User: The target is an HD domain-containing protein from Methanomicrobiaceae.

Target sequence: MREQDCIDLLRRAGCSEGVIAHCRAVRDLALTYATDPLVDRDLVEAGALLHDIGRGVTHDIHHAEVGAEMCRSFGLDEAIVAIVERHIGAGLTADECSLLNLTPRDCMPRRLEEKIVAHADNLVKGTRVITMEGRMLHAVALPRRQRKRICRLGQEMELFR

Starting minibinder: MTFKEVKRVGDEHLEPLNKLADEIAKKDPKAADEIHLDGYGAYYMNLYSYYRFSKDEEFRKGLKEAIEKLKEFADEEKKKELEELYKEL

The two are predicted to dock like this:
């Protein structure tokens, strides 16, 4: 998919220009981690641009689940759907999804492209790239299991940059 | 990945986290401990991902060192968990 096609879908989904700008910033950062020759850079770009498409409907934690369903309804590749579905923090287990009133499905990133997008999203606040230590300071209020995954994902991704 | 490469990235990742934790330790010692644990926990898990397949002695030693650092910041319940992990190495 070309960038313009992704932007058009975001607008069709009801995403604000602020959400679109955020998705572009996440895409720019995500591509800096897409250095391994086996990584599908086009998938990383499309997945990053589309990761917040569900914010056209809702701004709460359901935006990942809603966004994944929107991508399916648009007939997008399941690889893009997986990136969108699995981008919250460093992923959510089925039990964590259940506790958050989401579908009790395993939403842990598995492919390197999925991990890249989730990590890049953790380091973009609005359109600004923040530091890992700044992210972890903001994460202090999260359950320990979630903080540990966010921090580990960050260290893991530094091996690819 | 060699142990040298994994350790280099780990040290670079840990340095700013440890610096932040040290800066806030007087005002918020619980948050400082959690940040230290997050950093060394990430380092432990990353080392383990390479150790479990290679069984390389350098990774084993690195894991033991990471556990000792984690114990510096852990509460008593977590320390017991860490001691069990140490024994299994």
């Amino acid at each position: 998919m070309r960038e313009q096609d992704c932007i058009d879908l975001l607008r069709r989904a009801g995403c604000s220009e602020g959400v679109i700008a955020h998705c572009r910033a996440v895409r720019d950062l995500a591509l800096t981690y897409a250095t391994d020759p086996l990584v599908d850079r086009d998938l990383v770009e499309a997945g990053a641009l589309l990761h917040d498409i569900g914010r056209g409907v809702t701004h709460d934690i359901h935006h990942a689940e809603v966004g994944a369903e929107m991508c399916r309804s648009f007939g997008l590749d399941e690889a893009i759907v997986a990136i969108v579905e699995r981008h919250i923090g460093a992923g959510l287990t089925a039990d964590e999804c259940s506790l958050l009133n989401l579908t009790p499905r395993d939403c842990m990133p598995r492919r390197l492209e999925e991990k890249i997008v989730a990590h890049a999203d953790n380091l973009v606040k609005g359109t600004r790239v923040i530091t890992m230590e700044g992210r972890m300071l903001h994460a202090v209020a999260l359950p320990r299991r979630q903080r540990k995954r966010i921090c580990r994902l960050g260290q893991e991704m530094e091996l690819f940059r | 990945m060699t142990f040298k490469e994994v350790k280099r990235v780990g040290d670079e990742h840990l340095e700013p986290l440890n610096k932040l934790a040290d800066e806030i330790a007087k005002k918020d010692p619980k948050a400082a401990d959690e940040i230290h644990l997050d950093g060394y926990g990430a380092y432990y898990m990353n080392l383990y991902s390479y150790y479990r397949f290679s069984k390389d002695e350098e990774f084993r030693k690195g894991l033991k060192e990471a556990i000792e650092k984690l114990k510096e910041f852990a509460d008593e319940e977590k320390k017991k968990e860490l001691e069990e992990l140490y024994k299994e190495l």

Expert: All structures and outcomes here are computed predictions, and none has been confirmed by experiment.

User: The first step is L17F. Binder Leu17, in helix 1, rests against target Glu133 and Met136. What happens?

Expert: It comes out far behind in the prediction. Phe17 also reaches target Met132 and Cys151, but binder His13 loses its hydrogen bonds to target Gln155. The ring may crowd its neighbours. The start remains the working design.

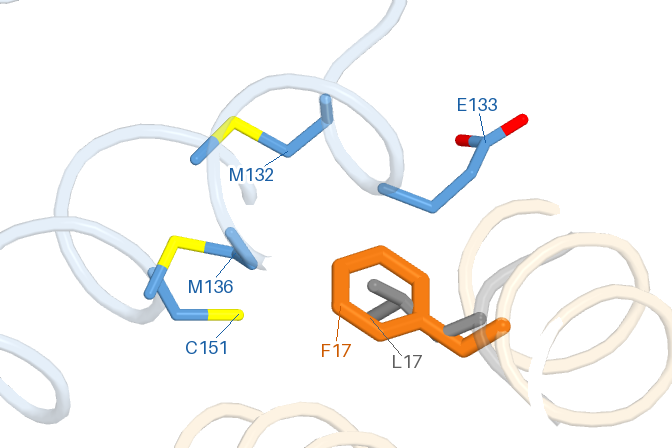
L17F, with the old side chain gray, the new one orange, and target Met132, Glu133, Met136 and Cys151 blue. Throughout, dashed lines are the polar contacts of just the one model drawn; the text goes by what most predictions agree on, which may be fewer bonds.

User: What about D38E+Y43F+M45R in helix 2? Binder Asp38 forms a salt bridge with target Arg147, while Tyr43 and Met45 touch target Gln155 and Arg152, respectively.

Expert: This underperforms badly in silico, yielding no reliable pose. Arginine beside target Arg152 could be repelled, but the substitutions cannot be judged separately.

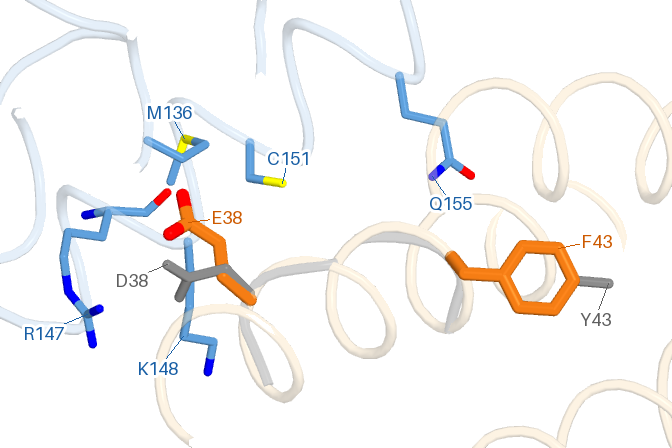
D38E and Y43F overlaid on the earlier pose, near target Arg147, Cys151 and Gln155.

User: And E34Y+I35V+A42D? Binder Glu34 pairs with target Arg144 and Arg147, Ile35 touches target Val140, and Ala42 meets target Cys151, Arg152 and Gln155.

Expert: The set is predicted to be very harmful, and no dependable complex emerges. Removing salt bridges and forcing a charge into alanine's small space are both plausible causes.

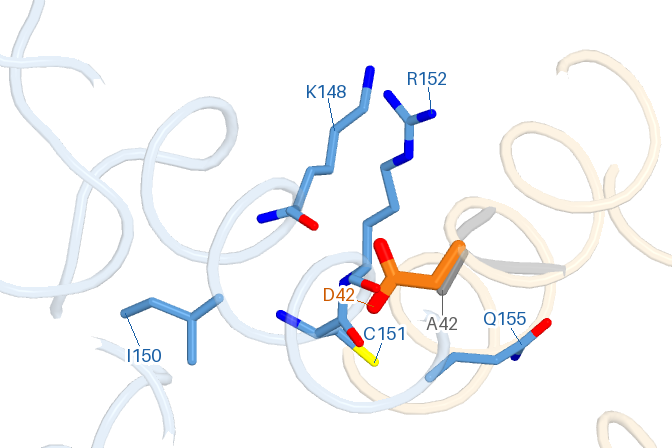
A42D overlaid on the earlier pose, near target Cys151, Arg152 and Gln155.

User: What does H13F do? Binder His13, in helix 1, touches target Met132 and hydrogen bonds to target Gln155.

Expert: It is predicted to be harmless but no improvement, so His13 stays. Phe13 lies against target Met132, Cys151, Gly154 and Gln155, and binder Tyr43 gains a backbone hydrogen bond to that glutamine. These contacts probably offset histidine's lost bonds.

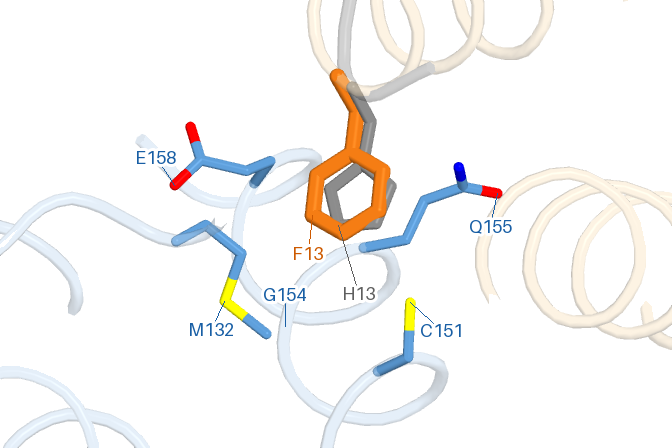
H13F beside target Met132, Cys151, Gly154 and Gln155.

User: How about A31L? Binder Ala31, in helix 2, touches target Val140.

Expert: It comes out far ahead in the prediction and becomes the working design. Leu31 meets the same valine, and its larger hydrophobic side chain likely covers it better. Meanwhile, target Arg144 switches its salt bridge from binder Glu34 to binder Asp38.

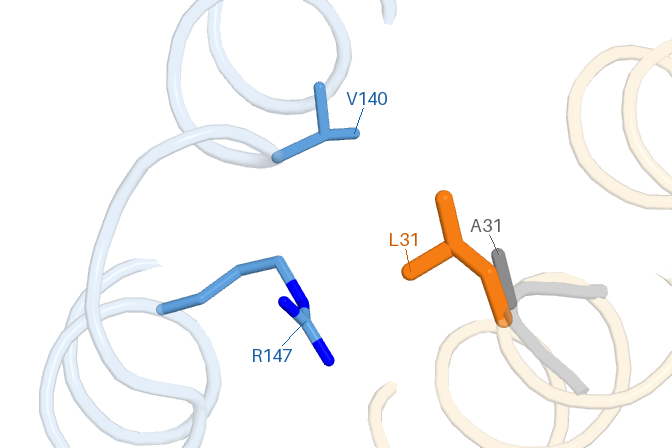
A31L near target Val140 and Arg147, with the old binder overlaid on the new pose.

User: And M1Y+D38Y+A42Y? Binder Met1 touches target Leu159, Asp38 pairs with target Arg144 and Arg147, and Ala42 sits against target Cys151.

Expert: This is far inferior by the score. The binder docks differently, with Tyr1, Tyr38 and Tyr42 hydrogen bonding to target His59, Glu96 and Gln146, respectively. The original site may not accommodate so much bulk.

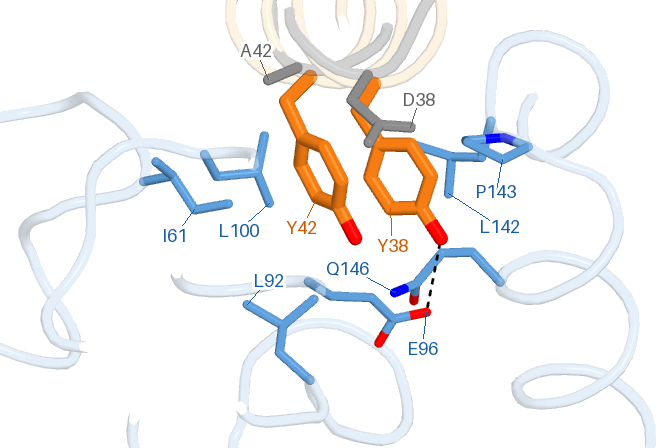
D38Y and A42Y near target Glu96, Leu100 and Gln146, with the old binder overlaid on the new pose.

User: What of L31Y+A42K+M45Q? Binder Leu31 covers target Val140, while Ala42 and Met45 both touch target Arg152.

Expert: The variant is expected to be a much weaker binder. In a different pose, Tyr31 has no stable partner, Lys42 meets target Leu99, Leu100 and Pro143, and Gln45 hydrogen bonds to target Gln146. Losing the leucine or bringing lysine near a positive patch could disfavor the original site.

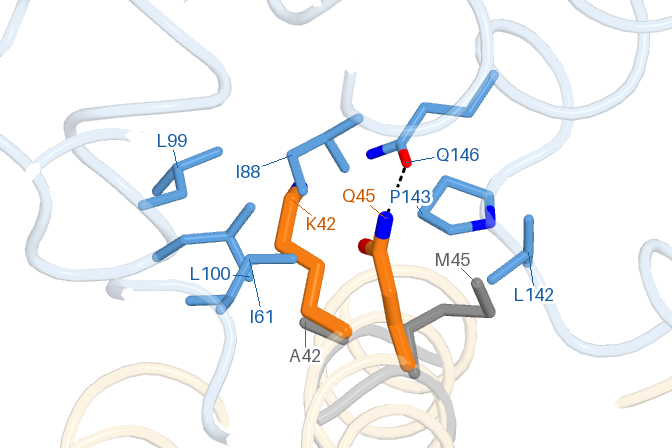
A42K and M45Q near target Leu99, Leu100 and Gln146, with the old binder overlaid on the new pose.

User: How does P16F+D38Q+N46R fare? Binder Pro16 touches target Glu133, Asp38 holds its salt bridges, and Asn46 hydrogen bonds to the backbone of target Gln155.

Expert: It falls far behind in the prediction, with no trustworthy pose. Glutamine cannot keep the salt bridges, which may contribute, as may the added bulk elsewhere.

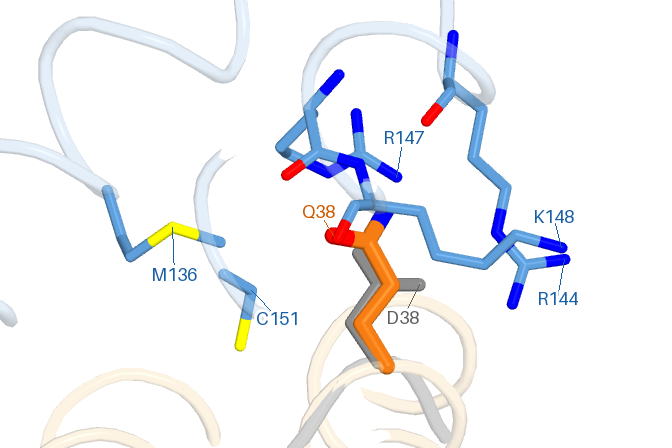
D38Q overlaid on the earlier pose, near target Arg144, Arg147 and Lys148.

User: And M1K+L37E+M45R? Binder Met1 touches target Leu159, Leu37 grazes target Arg144, and Met45 lies along target Arg152.

Expert: These are predicted to be very harmful together, leaving the binder's placement uncertain. Arginine again faces a like charge, and lysine may suit the target's leucine poorly, though neither effect is isolated.

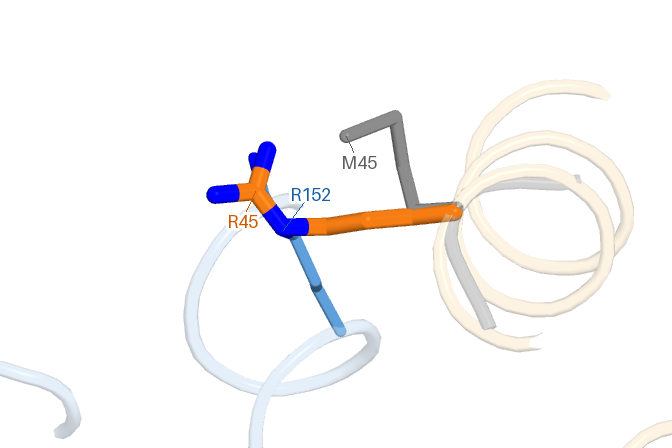
M45R overlaid on the earlier pose, beside target Arg152.

User: What about N46T? Binder Asn46, in helix 2, bonds to the backbone of target Gln155 and touches target Leu159.

Expert: It underperforms in silico. Thr46 only brushes those residues, and the hydrogen bond disappears. Its shorter, branched side chain probably cannot reach as the amide does.

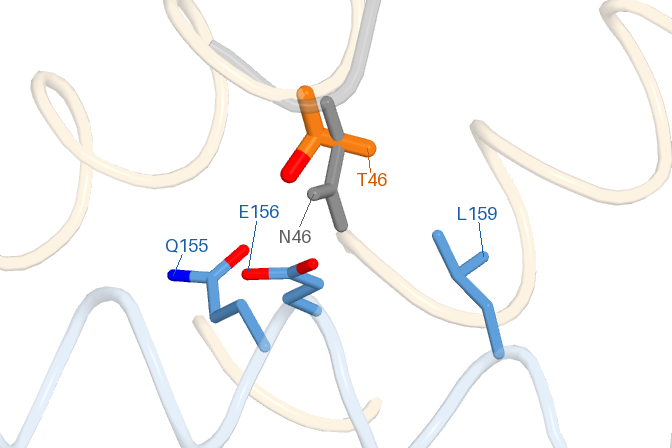
N46T beside target Gln155, Glu156 and Leu159.

User: And E5K+H13F+H36R? Binder Glu5 and His36 have no consistent target contact, and His13 meets target Met132 and Gln155.

Expert: This outperforms the working design in silico and replaces it. Lys5 hydrogen bonds to the backbone of target Leu159, Phe13 spreads over target Met132, Cys151, Gly154 and Gln155, and Arg36 finds no lasting partner. Binder Gly39 adds a backbone hydrogen bond to target Gln155. Since H13F alone is neutral in the starting design, Lys5 may contribute, but the credit belongs to the set.

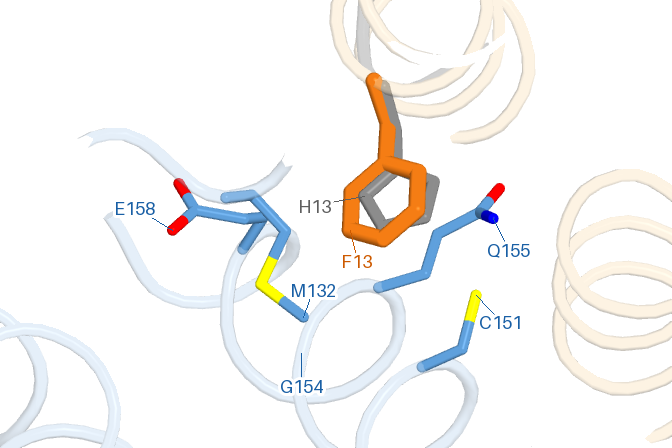
H13F against target Met132, Cys151, Gly154 and Gln155.

User: What does D38S do? Binder Asp38 pairs with target Arg144 and Arg147 and touches target Lys148 and Cys151.

Expert: A weaker binder is expected. Ser38 hydrogen bonds to target Arg147, and binder Glu34 regains its salt bridge to target Arg144. A neutral hydroxyl apparently cannot replace a carboxylate in this positive patch.

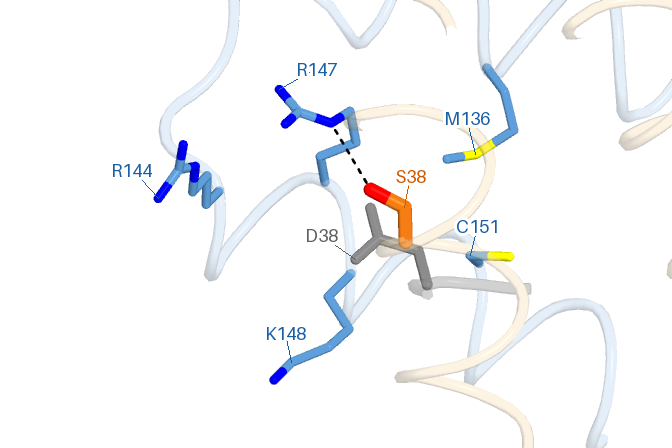
D38S beside target Arg144, Arg147, Lys148 and Cys151.

User: How about F13I? Binder Phe13 covers target Met132, Cys151, Gly154 and Gln155.

Expert: The two are about level by the score, so Phe13 stays. Ile13 touches target Gln155 and Glu158, while binder Leu20 picks up target Met136. The position seems not to require a ring.

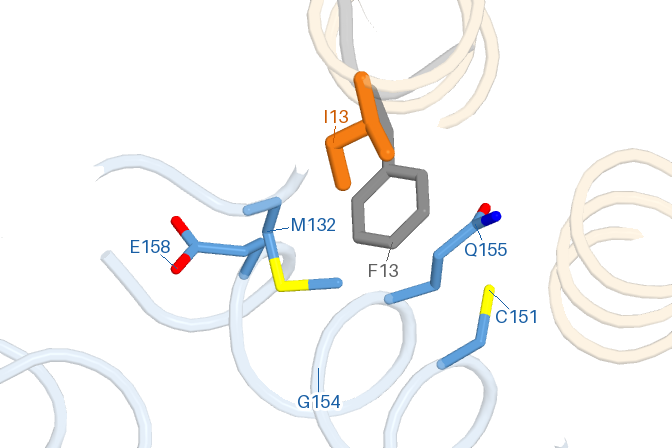
F13I near target Met132, Gln155 and Glu158.

User: And F13N+L20H+L31Q? Binder Phe13 has those same contacts, Leu20 touches target Glu133 and Leu137, and Leu31 covers target Val140.

Expert: It underperforms severely in silico. The pose shifts, with Asn13 against target Gln155 and Glu158, His20 on target Leu137, and Gln31 hardly reaching target Val140. Making these side chains polar together likely weakens hydrophobic packing.

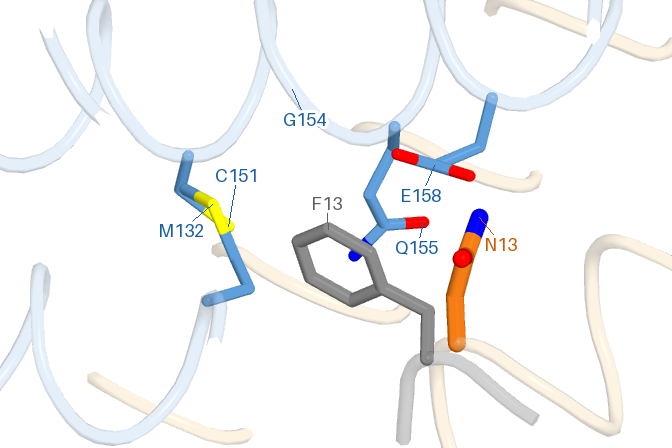
F13N near target Met132, Gln155 and Glu158.

User: What of F13P+L20M+A42G? Binder Phe13 and Leu20 sit as before, and Ala42 meets target Cys151, Arg152 and Gln155.

Expert: By the score, it is far inferior. Pro13 and Gly42 scarcely contact the target, Met20 meets target Met132 and Glu133, and the shifted binder loses contacts with target Leu159. Proline and glycine both tend to destabilize helices, which may explain it.

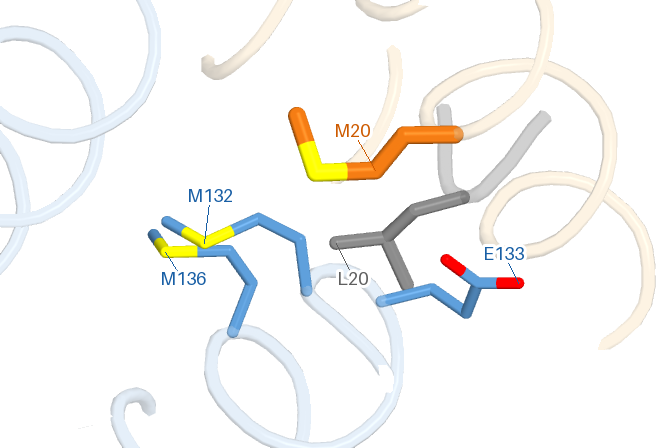
L20M near target Met132, Glu133 and Met136, with the old binder overlaid on the new pose.

User: And V9E? Binder Val9, in helix 1, rests on target Glu158 and Leu159.

Expert: This substitution is predicted to be very harmful, and no credible pose results. Glutamate probably spoils a hydrophobic contact while repelling target Glu158.

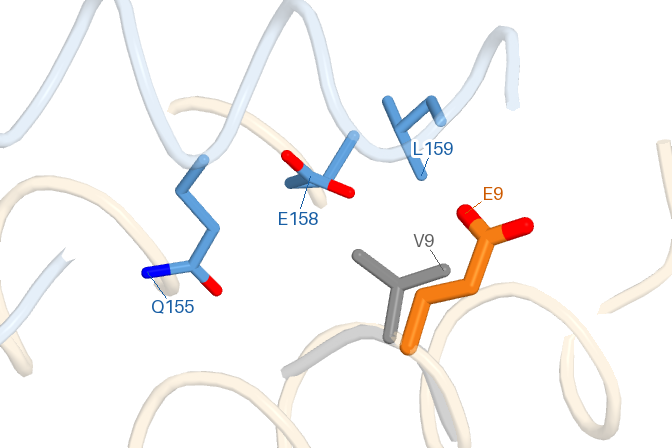
V9E overlaid on the earlier pose, near target Gln155, Glu158 and Leu159.

User: Which design is best overall, and what does this target want?

Expert: The best carries E5K+H13F+A31L+H36R and comes out far ahead of the start, with a confidently predicted interface.

Final design: MTFKKVKRVGDEFLEPLNKLADEIAKKDPKLADEIRLDGYGAYYMNLYSYYRFSKDEEFRKGLKEAIEKLKEFADEEKKKELEELYKEL

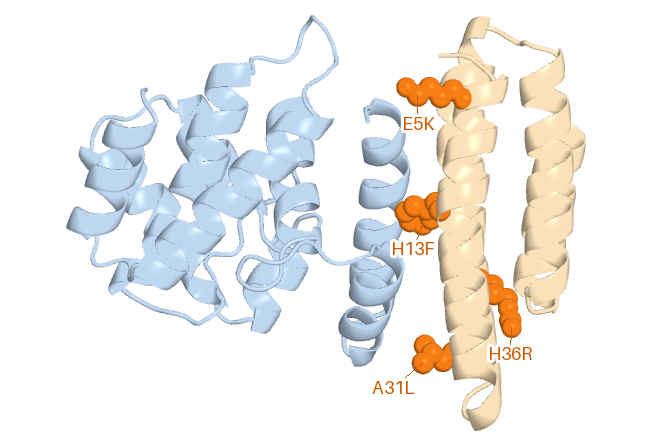
The final complex, with the target pale blue, the binder pale orange and the changed side chains as orange spheres.

In binder helix 2, the predictions favor leucine at 31 against target Val140, the clearest single gain. They also favor aspartate at 38 facing target Arg144 and Arg147, and asparagine at 46 reaching the backbone of target Gln155. Acidic Glu34, small Ala42 and uncharged Met45 appear to suit the binder too, though they change only in combinations.

In binder helix 1, the predictions favor nonpolar Val9 by target Leu159, and leucine over phenylalanine at 17 by target Met136. Position 13 accepts histidine, phenylalanine or isoleucine, while binder Lys5 and Leu20 supply contacts of less certain value.

They disfavor an acid at 9, serine at 38 and threonine at 46. The combined substitutions also suggest avoiding positive charge near target Arg152, bulk or charge at binder position 42, polar replacements across the hydrophobic contacts, and new helix-breaking residues at the interface.